Client: How does a small helical binder hold a surface that mixes hydrophobic side chains with histidines, arginines and exposed backbone? The target is a site-specific integrase from Lactobacillaceae.

Target sequence: MHFNFKSRDFKKIRDYLLNYDYHIFDINRFALMIITQSGLRAGECLALKYEDIDFLHQTLRVDESWDGVHNQLKDPKTPHAKRTLPLPAKVMHLLQRWISYHRQELFRLGIANPQHFLLLNRRGVLTTAPNINASYHQLQKHLGMEAKFSTHTLRHTLASLMIADPEISINYISRYLGHASVMITEQYYIGLLPEQVEESNQQALRVISQ

Starting minibinder: DDDEYDEDEKEFVKEFIEETEKIIKKAKSNSDDSEDSKELKIFIRFLFIFALEYPGNPEIAQALLELIKVFRKFIQ

Computed backbone of the complex, before any changes:
């Protein structure tokens, strides 16, 4: 079954997006590239700003989400997990080239971007989650696939890859996906989450003491 | 917003529960720390993550509770 989700289709999509030559009219595809590499929710991706990318540490900060219904950043009181994700060097190079190109192209078009949105389009607005999904369906058709999967499928595929790797803790995966701070009773009932301060240190000390 | 396709969620949960029951049954017939026990641990990890993705889904919550009972017997 697909719980060990190493889909040939996911790799095909990922590789296509990594090698695509992006222009200002490719905002939806660029969003797909980010989602494929990070598992972000569409709103989190839309809210990204230039300053959320740390080129020195090769990380992506996620701390806001875009409310496409009301065309605004979500209220700061709305719970969402802030997090910082590592990205591959190739993705960081794409982001660096994109930011330089995007700033120059918006200036050429006379479009102000005072909030420094990474994905402001050539009309001066953020795209929408439905538009990103429509672009994804078109990409699936272009690659000879059934066009039935949404961007949530990309996020869940990435999650499944981490879940299948026993070296990656559930705590890490949950934080990576931006789950709200859930005091899930699982740390008391199933013993999968450590209640101790330093679980890795405890295992290391046990090995050393033997 | 995140769970806009209820039919996709229902089909996913149904398939996941069916696979979970197969894994539990196979693991119970094997008393060793086998590859089947590793599959069960992976499925429990999957259920936890997806319970957090779909908060408040009673079928996912019930599947998790049933797996906790079986998993406790294996980790004693």
């Amino acid at each position: 079954m697909h719980f060990n989700f190493k889909s040939r289709d996911f790799k095909k999509i990922r590789d296509y997006l990594l090698n695509y030559d992006y222009h200002i009219f490719d905002i939806n595809r660029f969003a797909l590239m980010i989602i494929t590499q990070s598992g972000l929710r569409a709103g989190e991706c839309l809210a990204l700003k230039y300053e959320d990318i740390d080129f020195l540490h090769q990380t992506l900060r996620v701390d806001e989400s875009w409310d496409g219904v009301h065309n605004q950043l979500k209220d700061p009181k709305t719970p969402h997990a802030k997090r910082t994700l590592p990205l591959p060097a190739k993705v960081m190079h794409l982001l660096q080239r994109w930011i330089s190109y995007h700033r120059q192209e918006l200036f050429r078009l006379g479009i102000a971007n005072p909030q420094h949105f990474l994905l402001l389009n050539r009309r001066g607005v953020l795209t929408t989650a439905p538009n990103i999904n429509a672009s994804y369906h078109q990409l699936q058709k272009h690659l000879g696939m059934e066009a039935k999967f949404s961007t949530h499928t990309l996020r869940h595929t990435l999650a499944s890859l981490m879940i299948a790797d026993p070296e990656i803790s559930i705590n890490y995966i949950s934080r990576y996906l931006g789950h709200a701070s859930v005091m899930i009773t699982e740390q008391y009932y199933i013993g999968l989450l450590p209640e101790q301060v330093e679980e890795s240190n405890q295992q290391a000390l046990r090995v050393i003491s033997q | 917003d995140d769970d806009e396709y209820d039919e996709d969620e229902k089909e996913f949960v149904k398939e996941f529960i069916e696979e979970t029951e197969k894994i539990i049954k196979k693991a119970k017939s094997n008393s060793d720390d086998s590859e089947d026990s590793k599959e069960l641990k992976i499925f429990i990890r999957f259920l936890f993550i997806f319970a957090l993705e779909y908060p408040g889904n009673p079928e996912i919550a019930q599947a998790l509770l049933e797996l906790i009972k079986v998993f406790r017997k294996f980790i004693q």

Consultant: It has to cover the nonpolar patches while offering partners to any polar groups it takes out of water. All structures and binding outcomes here are computed predictions, with no laboratory measurement behind them.

Client: The first step changes the binder by Asp2Asn+Arg45Met. Asp2 has no stable contact, while Arg45 hydrogen-bonds to the backbone of target Met162, Ile163, Asp165 and Ile168 and lies against Ile163 and Ile170. What happens?

Consultant: Predicted binding is greatly reduced, and no reliable pose remains. Methionine cannot donate those side-chain hydrogen bonds, a plausible cause, though the substitutions are not separated. The starting sequence stays as the working design.

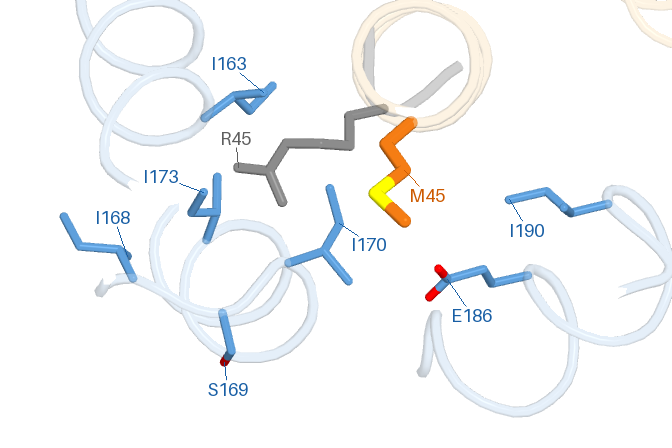
Arg45Met near target Ile163, Ile168 and Ile170, with the old side chain gray, the new one orange and target residues blue. Throughout, dashed lines are the polar contacts of just the one model drawn; the discussion ignores those that don't recur across predictions.

Client: What about Asp1Met+Leu52Ile? Asp1 grazes target His152, and Leu52, in the binder's second helix, rests on target His179 and Ile184.

Consultant: The modelled interface deteriorates, so the pair is dropped. Met1 finds no lasting partner, and Ile52 keeps target His179 but loses Ile184. Branching close to the backbone may fit less well here.

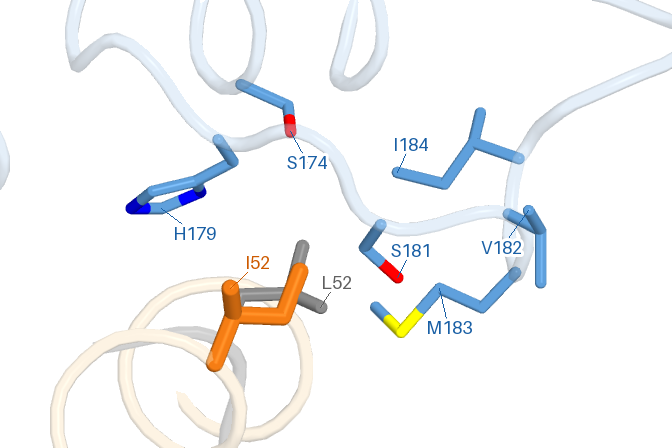
Leu52Ile beside target His179 and Ile184.

Client: Next is Ile42Phe+Ile49Gln, both in the second helix. Ile42 brushes target Ile163 and Ala164; Ile49 nestles against target Ile163, Ile173 and Ser174.

Consultant: This variant is far less likely to bind, by the model, and has no dependable placement. Glutamine probably pays to bury its amide among isoleucines, although the bulkier phenylalanine could contribute.

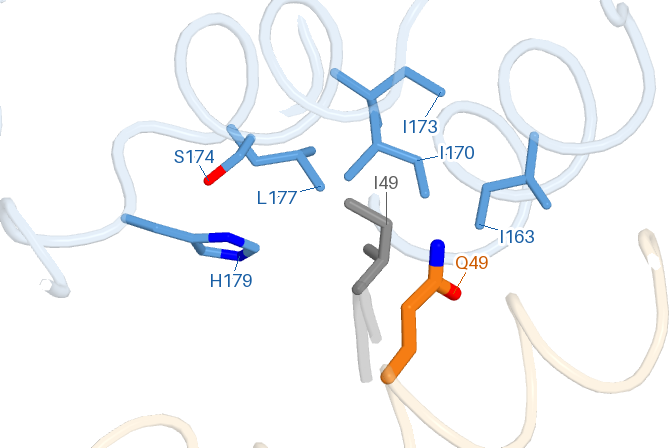
Ile49Gln laid onto the earlier pose, among target Ile163, Ile173 and Ser174.

Client: And Asp2Glu+Arg45Ile? Again one residue has no steady partner, and the other bonds to the target backbone around Asp165.

Consultant: It is predicted to be strongly deleterious, leaving the binding mode uncertain. Isoleucine matches the nonpolar neighbours, but presumably cannot replace a guanidinium group that reaches several backbone carbonyls.

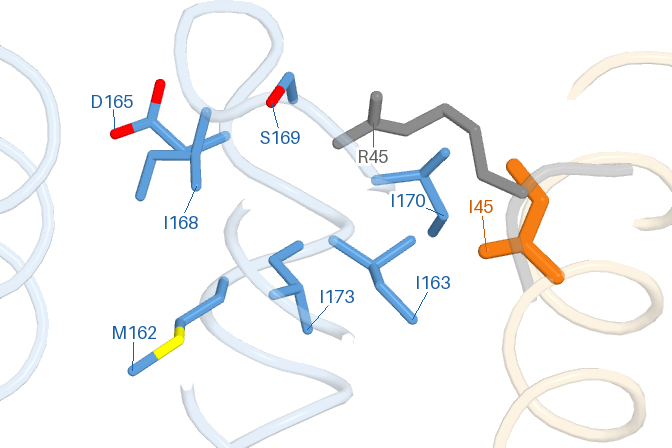
Arg45Ile with target Met162, Ile163, Asp165 and Ile168.

Client: Ile44Val+Arg45Gln puts a polar residue at that backbone site and trims Ile44, which only skims target Leu192. How does it fare?

Consultant: Expected affinity falls sharply, with no credible pose. Glutamine donates hydrogen bonds but is shorter and uncharged. Each Arg45 replacement has a different companion, so their shared outcome suggests that arginine's reach and charge matter.

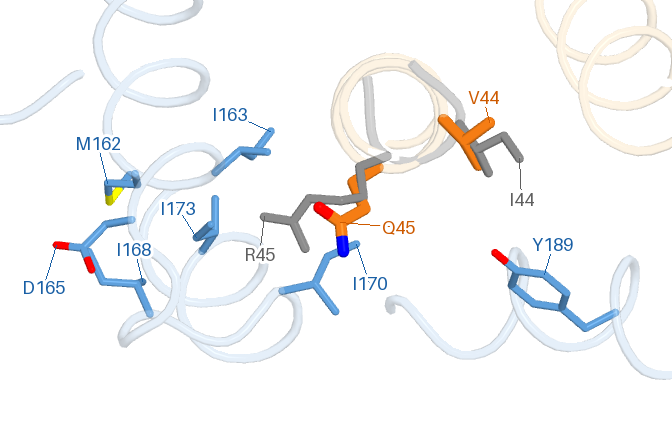
Ile44Val+Arg45Gln near target Ile163, Asp165, Ile168 and Tyr189.

Client: Then Phe43Trp+Glu53Phe? Phe43 contacts target Phe3, while Glu53 forms a salt bridge with target Arg155 and a hydrogen bond with His179.

Consultant: The modelled interface deteriorates badly, and new contacts cannot be assigned. Phenylalanine offers the target arginine no countercharge, and tryptophan may crowd its own site. Either could be responsible.

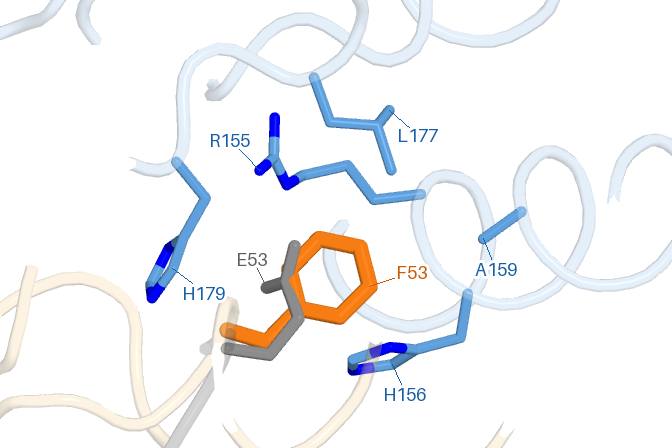
Glu53Phe facing target Arg155, His156 and His179.

Client: What of Phe16Leu+Phe43Met? These rings, from the first and second helices, both lean on target Phe3.

Consultant: Predicted binding is greatly improved, and this becomes the working design. Leu16 still touches target Phe3, while Met43 now meets target Met1. Smaller, more adaptable hydrophobic side chains may suit the target's N-terminal loop better than clustered rings, though the gain belongs to the pair.

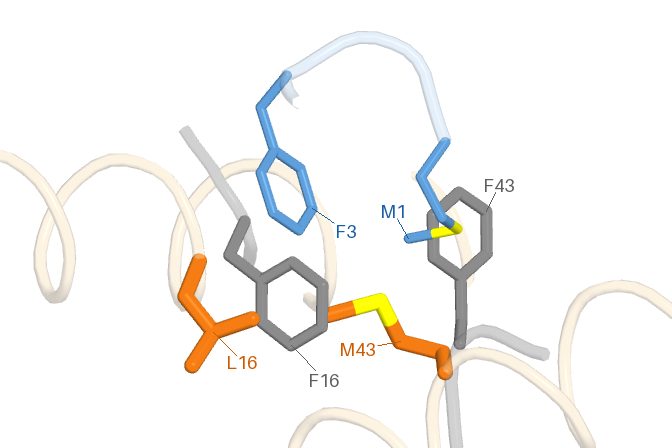
Phe16Leu+Phe43Met around target Met1 and Phe3.

Client: From there comes Glu9Asp+Glu53Phe. Glu9, in the first helix, touches and hydrogen-bonds to target His152; Glu53 still pairs with target Arg155 and His179.

Consultant: That is expected to reduce affinity severely, and the binder has no trustworthy position. Glu53Phe recurs, which points toward the lost salt bridge, but the shorter aspartate might also miss its histidine.

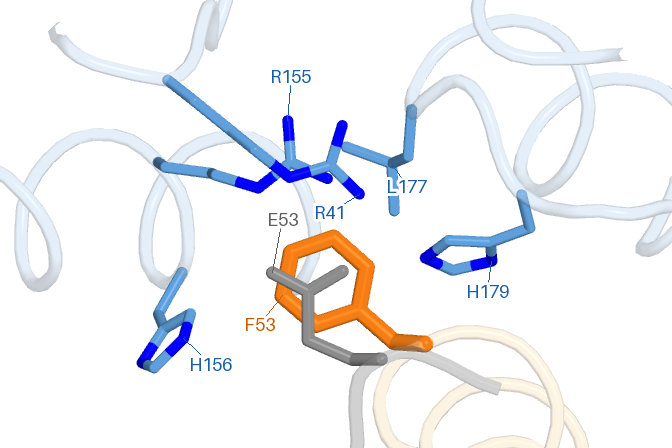
Glu53Phe laid onto the earlier pose, near target Arg41, Arg155 and His179.

Client: How about Phe12Gln+Ile42Glu? In the working design, Phe12 sits against target Phe3 and His156, and Ile42 against target Met1.

Consultant: By the model, binding is much less likely, with no well-defined complex. Both substitutions put polar groups where nonpolar ones pack, which probably makes shedding water more costly.

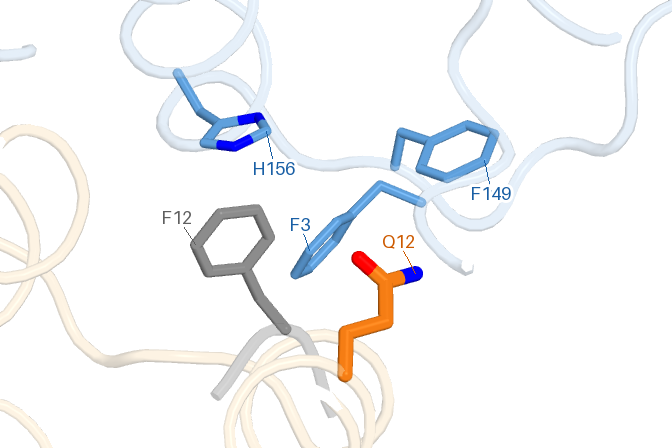
Phe12Gln among target Phe3, Phe149 and His156.

Client: And Glu4Ala+Phe46Lys? Glu4 is a loop residue without a regular partner; Phe46, in the second helix, touches target Met1, Phe3, Ser160 and Ile163.

Consultant: Predicted binding is essentially unchanged, and the pair is not adopted. Ala4 stays unengaged, and Lys46 retains only target Ile163. Lysine's long hydrocarbon stem may stand in for part of the ring, but the contacts don't explain why losing the rest costs so little.

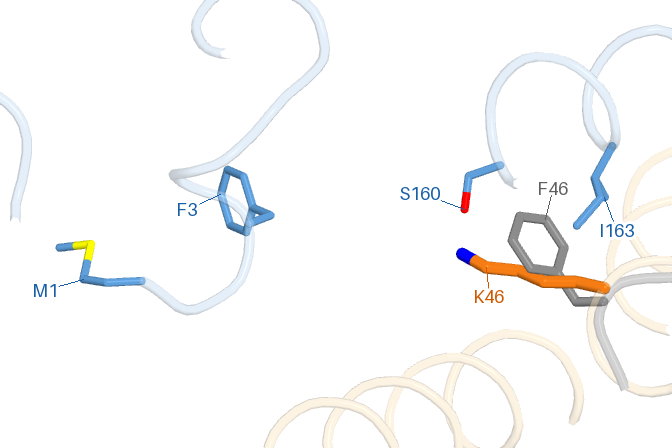
Phe46Lys with target Met1, Phe3, Ser160 and Ile163.

Client: The next step is Ile49Thr+Glu53Thr. Ile49 covers target Ile163, Ile173 and Ser174, and Glu53 holds target Arg155 and His179.

Consultant: The pair is predicted to be highly deleterious, and no convincing pose emerges. Threonine is likely too small and polar for the first site, and lacks the length and charge for the second.

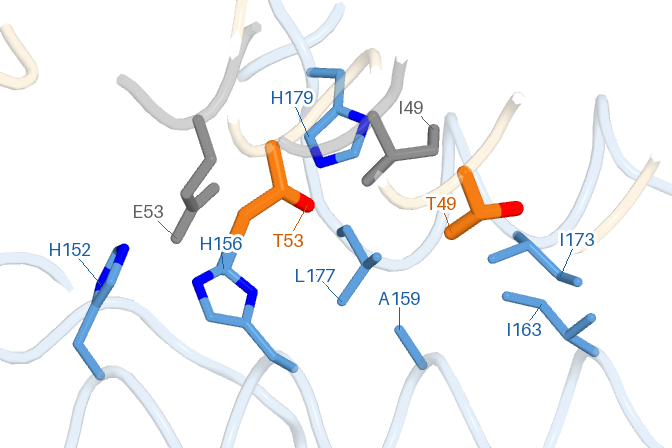
Ile49Thr+Glu53Thr near target Ile163, Ile173 and His179.

Client: What does Phe48Ile+Leu64Lys do? Phe48 lies on target Ile170 and Tyr189, whereas Leu64, in the third helix, makes no persistent target contact.

Consultant: The modelled interface improves, and both substitutions join the working design. Ile48 keeps only target Tyr189, Lys64 stays unengaged, and binder Glu53 gains a salt bridge to target Arg41. A smaller side chain at 48 might let the helix settle differently, but an indirect effect of Lys64 is also possible.

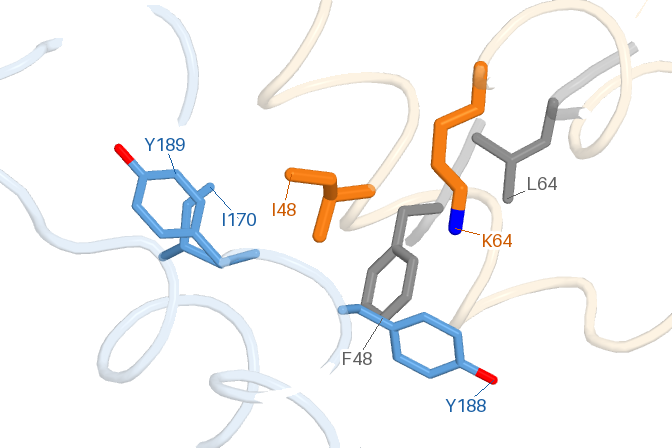
Phe48Ile+Leu64Lys, with target Ile170, Tyr188 and Tyr189.

Client: Now Glu9Gln+Leu52Ala. Glu9 hydrogen-bonds to target His152, and Leu52 contacts target His179.

Consultant: This is predicted to be about neutral, so the working design stands. The pose shifts: Gln9 loses its contact, Ala52 still reaches target His179, and binder Tyr5 settles onto target Ser150 and His152. That new packing may offset the lost hydrogen bond.

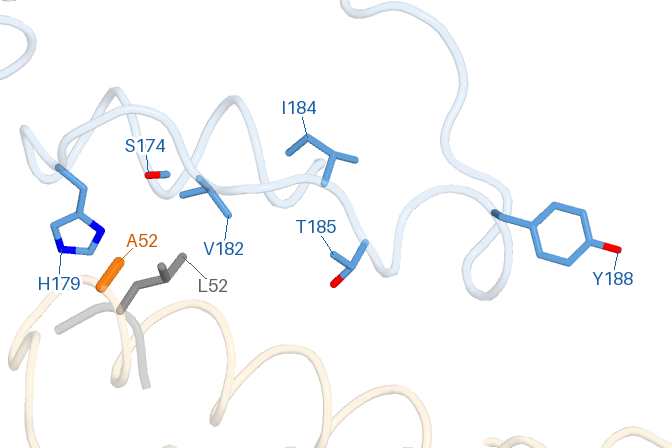
Leu52Ala beside target His179 and Ile184.

Client: What about Ile49Leu+Glu53Arg? Ile49 now contacts target Ile163, Ile170, Ile173 and Ser174, while Glu53 bridges target Arg41 and Arg155 and bonds to His179.

Consultant: Predicted binding is drastically reduced, with no reliable arrangement of the chains. Repulsion between the new arginine and the target's arginines is a likely cause, so this says little about leucine alone.

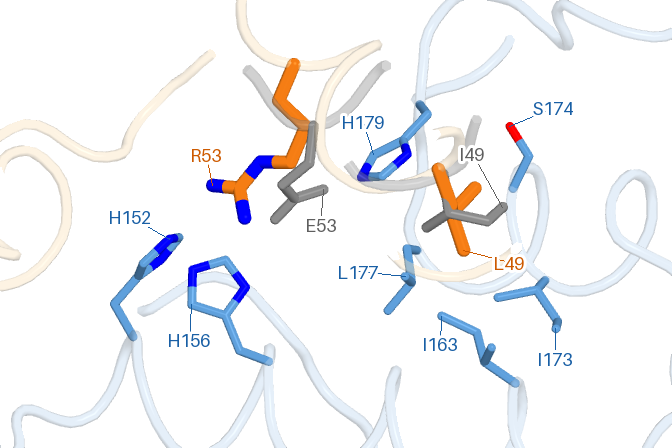
Ile49Leu+Glu53Arg near target His156, Ile163, Ile173 and His179.

Client: And Glu9Gln+Phe46His? Glu9 has its bond to target His152, and Phe46 rests on target Phe3, Ser160 and Ile163.

Consultant: The modelled interface deteriorates sharply, leaving the pose unresolved. Glu9Gln is tolerated alongside Leu52Ala, which casts suspicion on histidine or on the combination. Polarity alone cannot explain it, given the lysine result; perhaps histidine holds its polar atoms against the target, whereas lysine can bend its charge toward water.

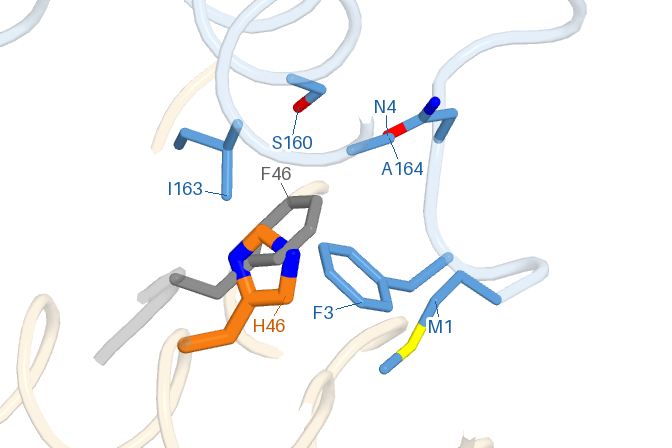
Phe46His laid onto the earlier pose, by target Phe3, Ser160 and Ile163.

Client: How does Lys14Arg+Glu15Gly fare? Both lie in the first helix, where Lys14 has no steady target partner and Glu15 just grazes target Phe3.

Consultant: It is expected to reduce affinity greatly and is set aside. Neither new residue holds a contact, and the pose shifts. Binder Phe46 loses target Ser160, Glu53 its bridge to target Arg41, and Tyr54 its hydrogen bond to target His156. New packing of binder Glu53 on target His179 and binder Phe71 on target Ile170 apparently fails to compensate. Glycine may loosen the helix, disturbing distant contacts.

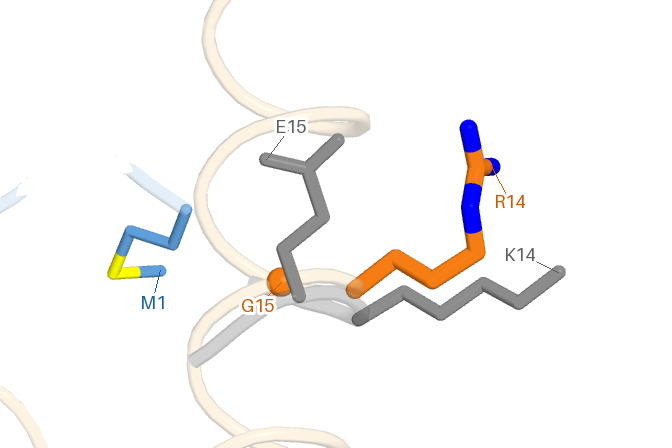
Lys14Arg+Glu15Gly with target Met1, the old binder laid onto the new pose.

Client: Which design comes out best overall?

Consultant: The one carrying Phe16Leu+Phe43Met+Phe48Ile+Leu64Lys. Its predicted binding is greatly improved over the start, and its interface is modelled with confidence.

Final sequence: DDDEYDEDEKEFVKELIEETEKIIKKAKSNSDDSEDSKELKIMIRFLIIFALEYPGNPEIAQAKLELIKVFRKFIQ

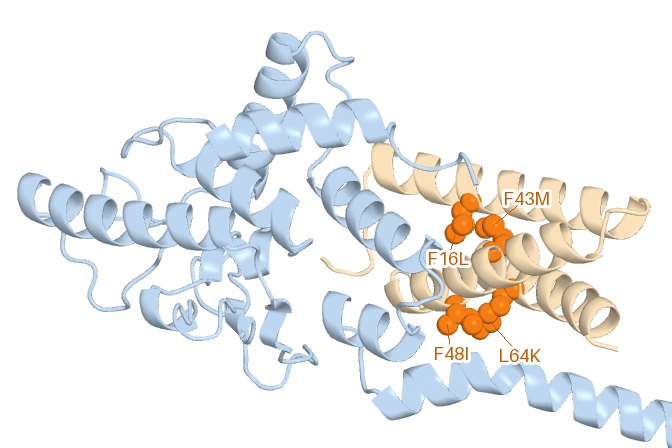
The final complex, with the target pale blue, the binder pale orange and side chains that differ from the start as orange spheres.

Client: So what does this target want from a binder?

Consultant: The predictions favor a second helix presenting three kinds of chemistry: Arg45 donating hydrogen bonds to the target backbone at Ile163, Asp165 and Ile168; hydrophobic Ile49 among the target's isoleucines; and acidic Glu53 facing target Arg41, Arg155 and His179. Binder Phe50 and Tyr54 cover target His156, and binder Asp8 bonds to target Ser150 and Thr153, though no step tests those three.

Around target Met1 and Phe3, the predictions favor nonpolar packing from binder Phe12, Ile42 and Phe46, with Leu16 and Met43 together preferred over two phenylalanines. Ile48 with Lys64 is likewise favored as a pair. Since every step combines two substitutions, single-position lessons remain inferences, but the predictions argue against replacing Arg45, removing the negative charge at 53, making 49 polar, or putting glycine into the first helix.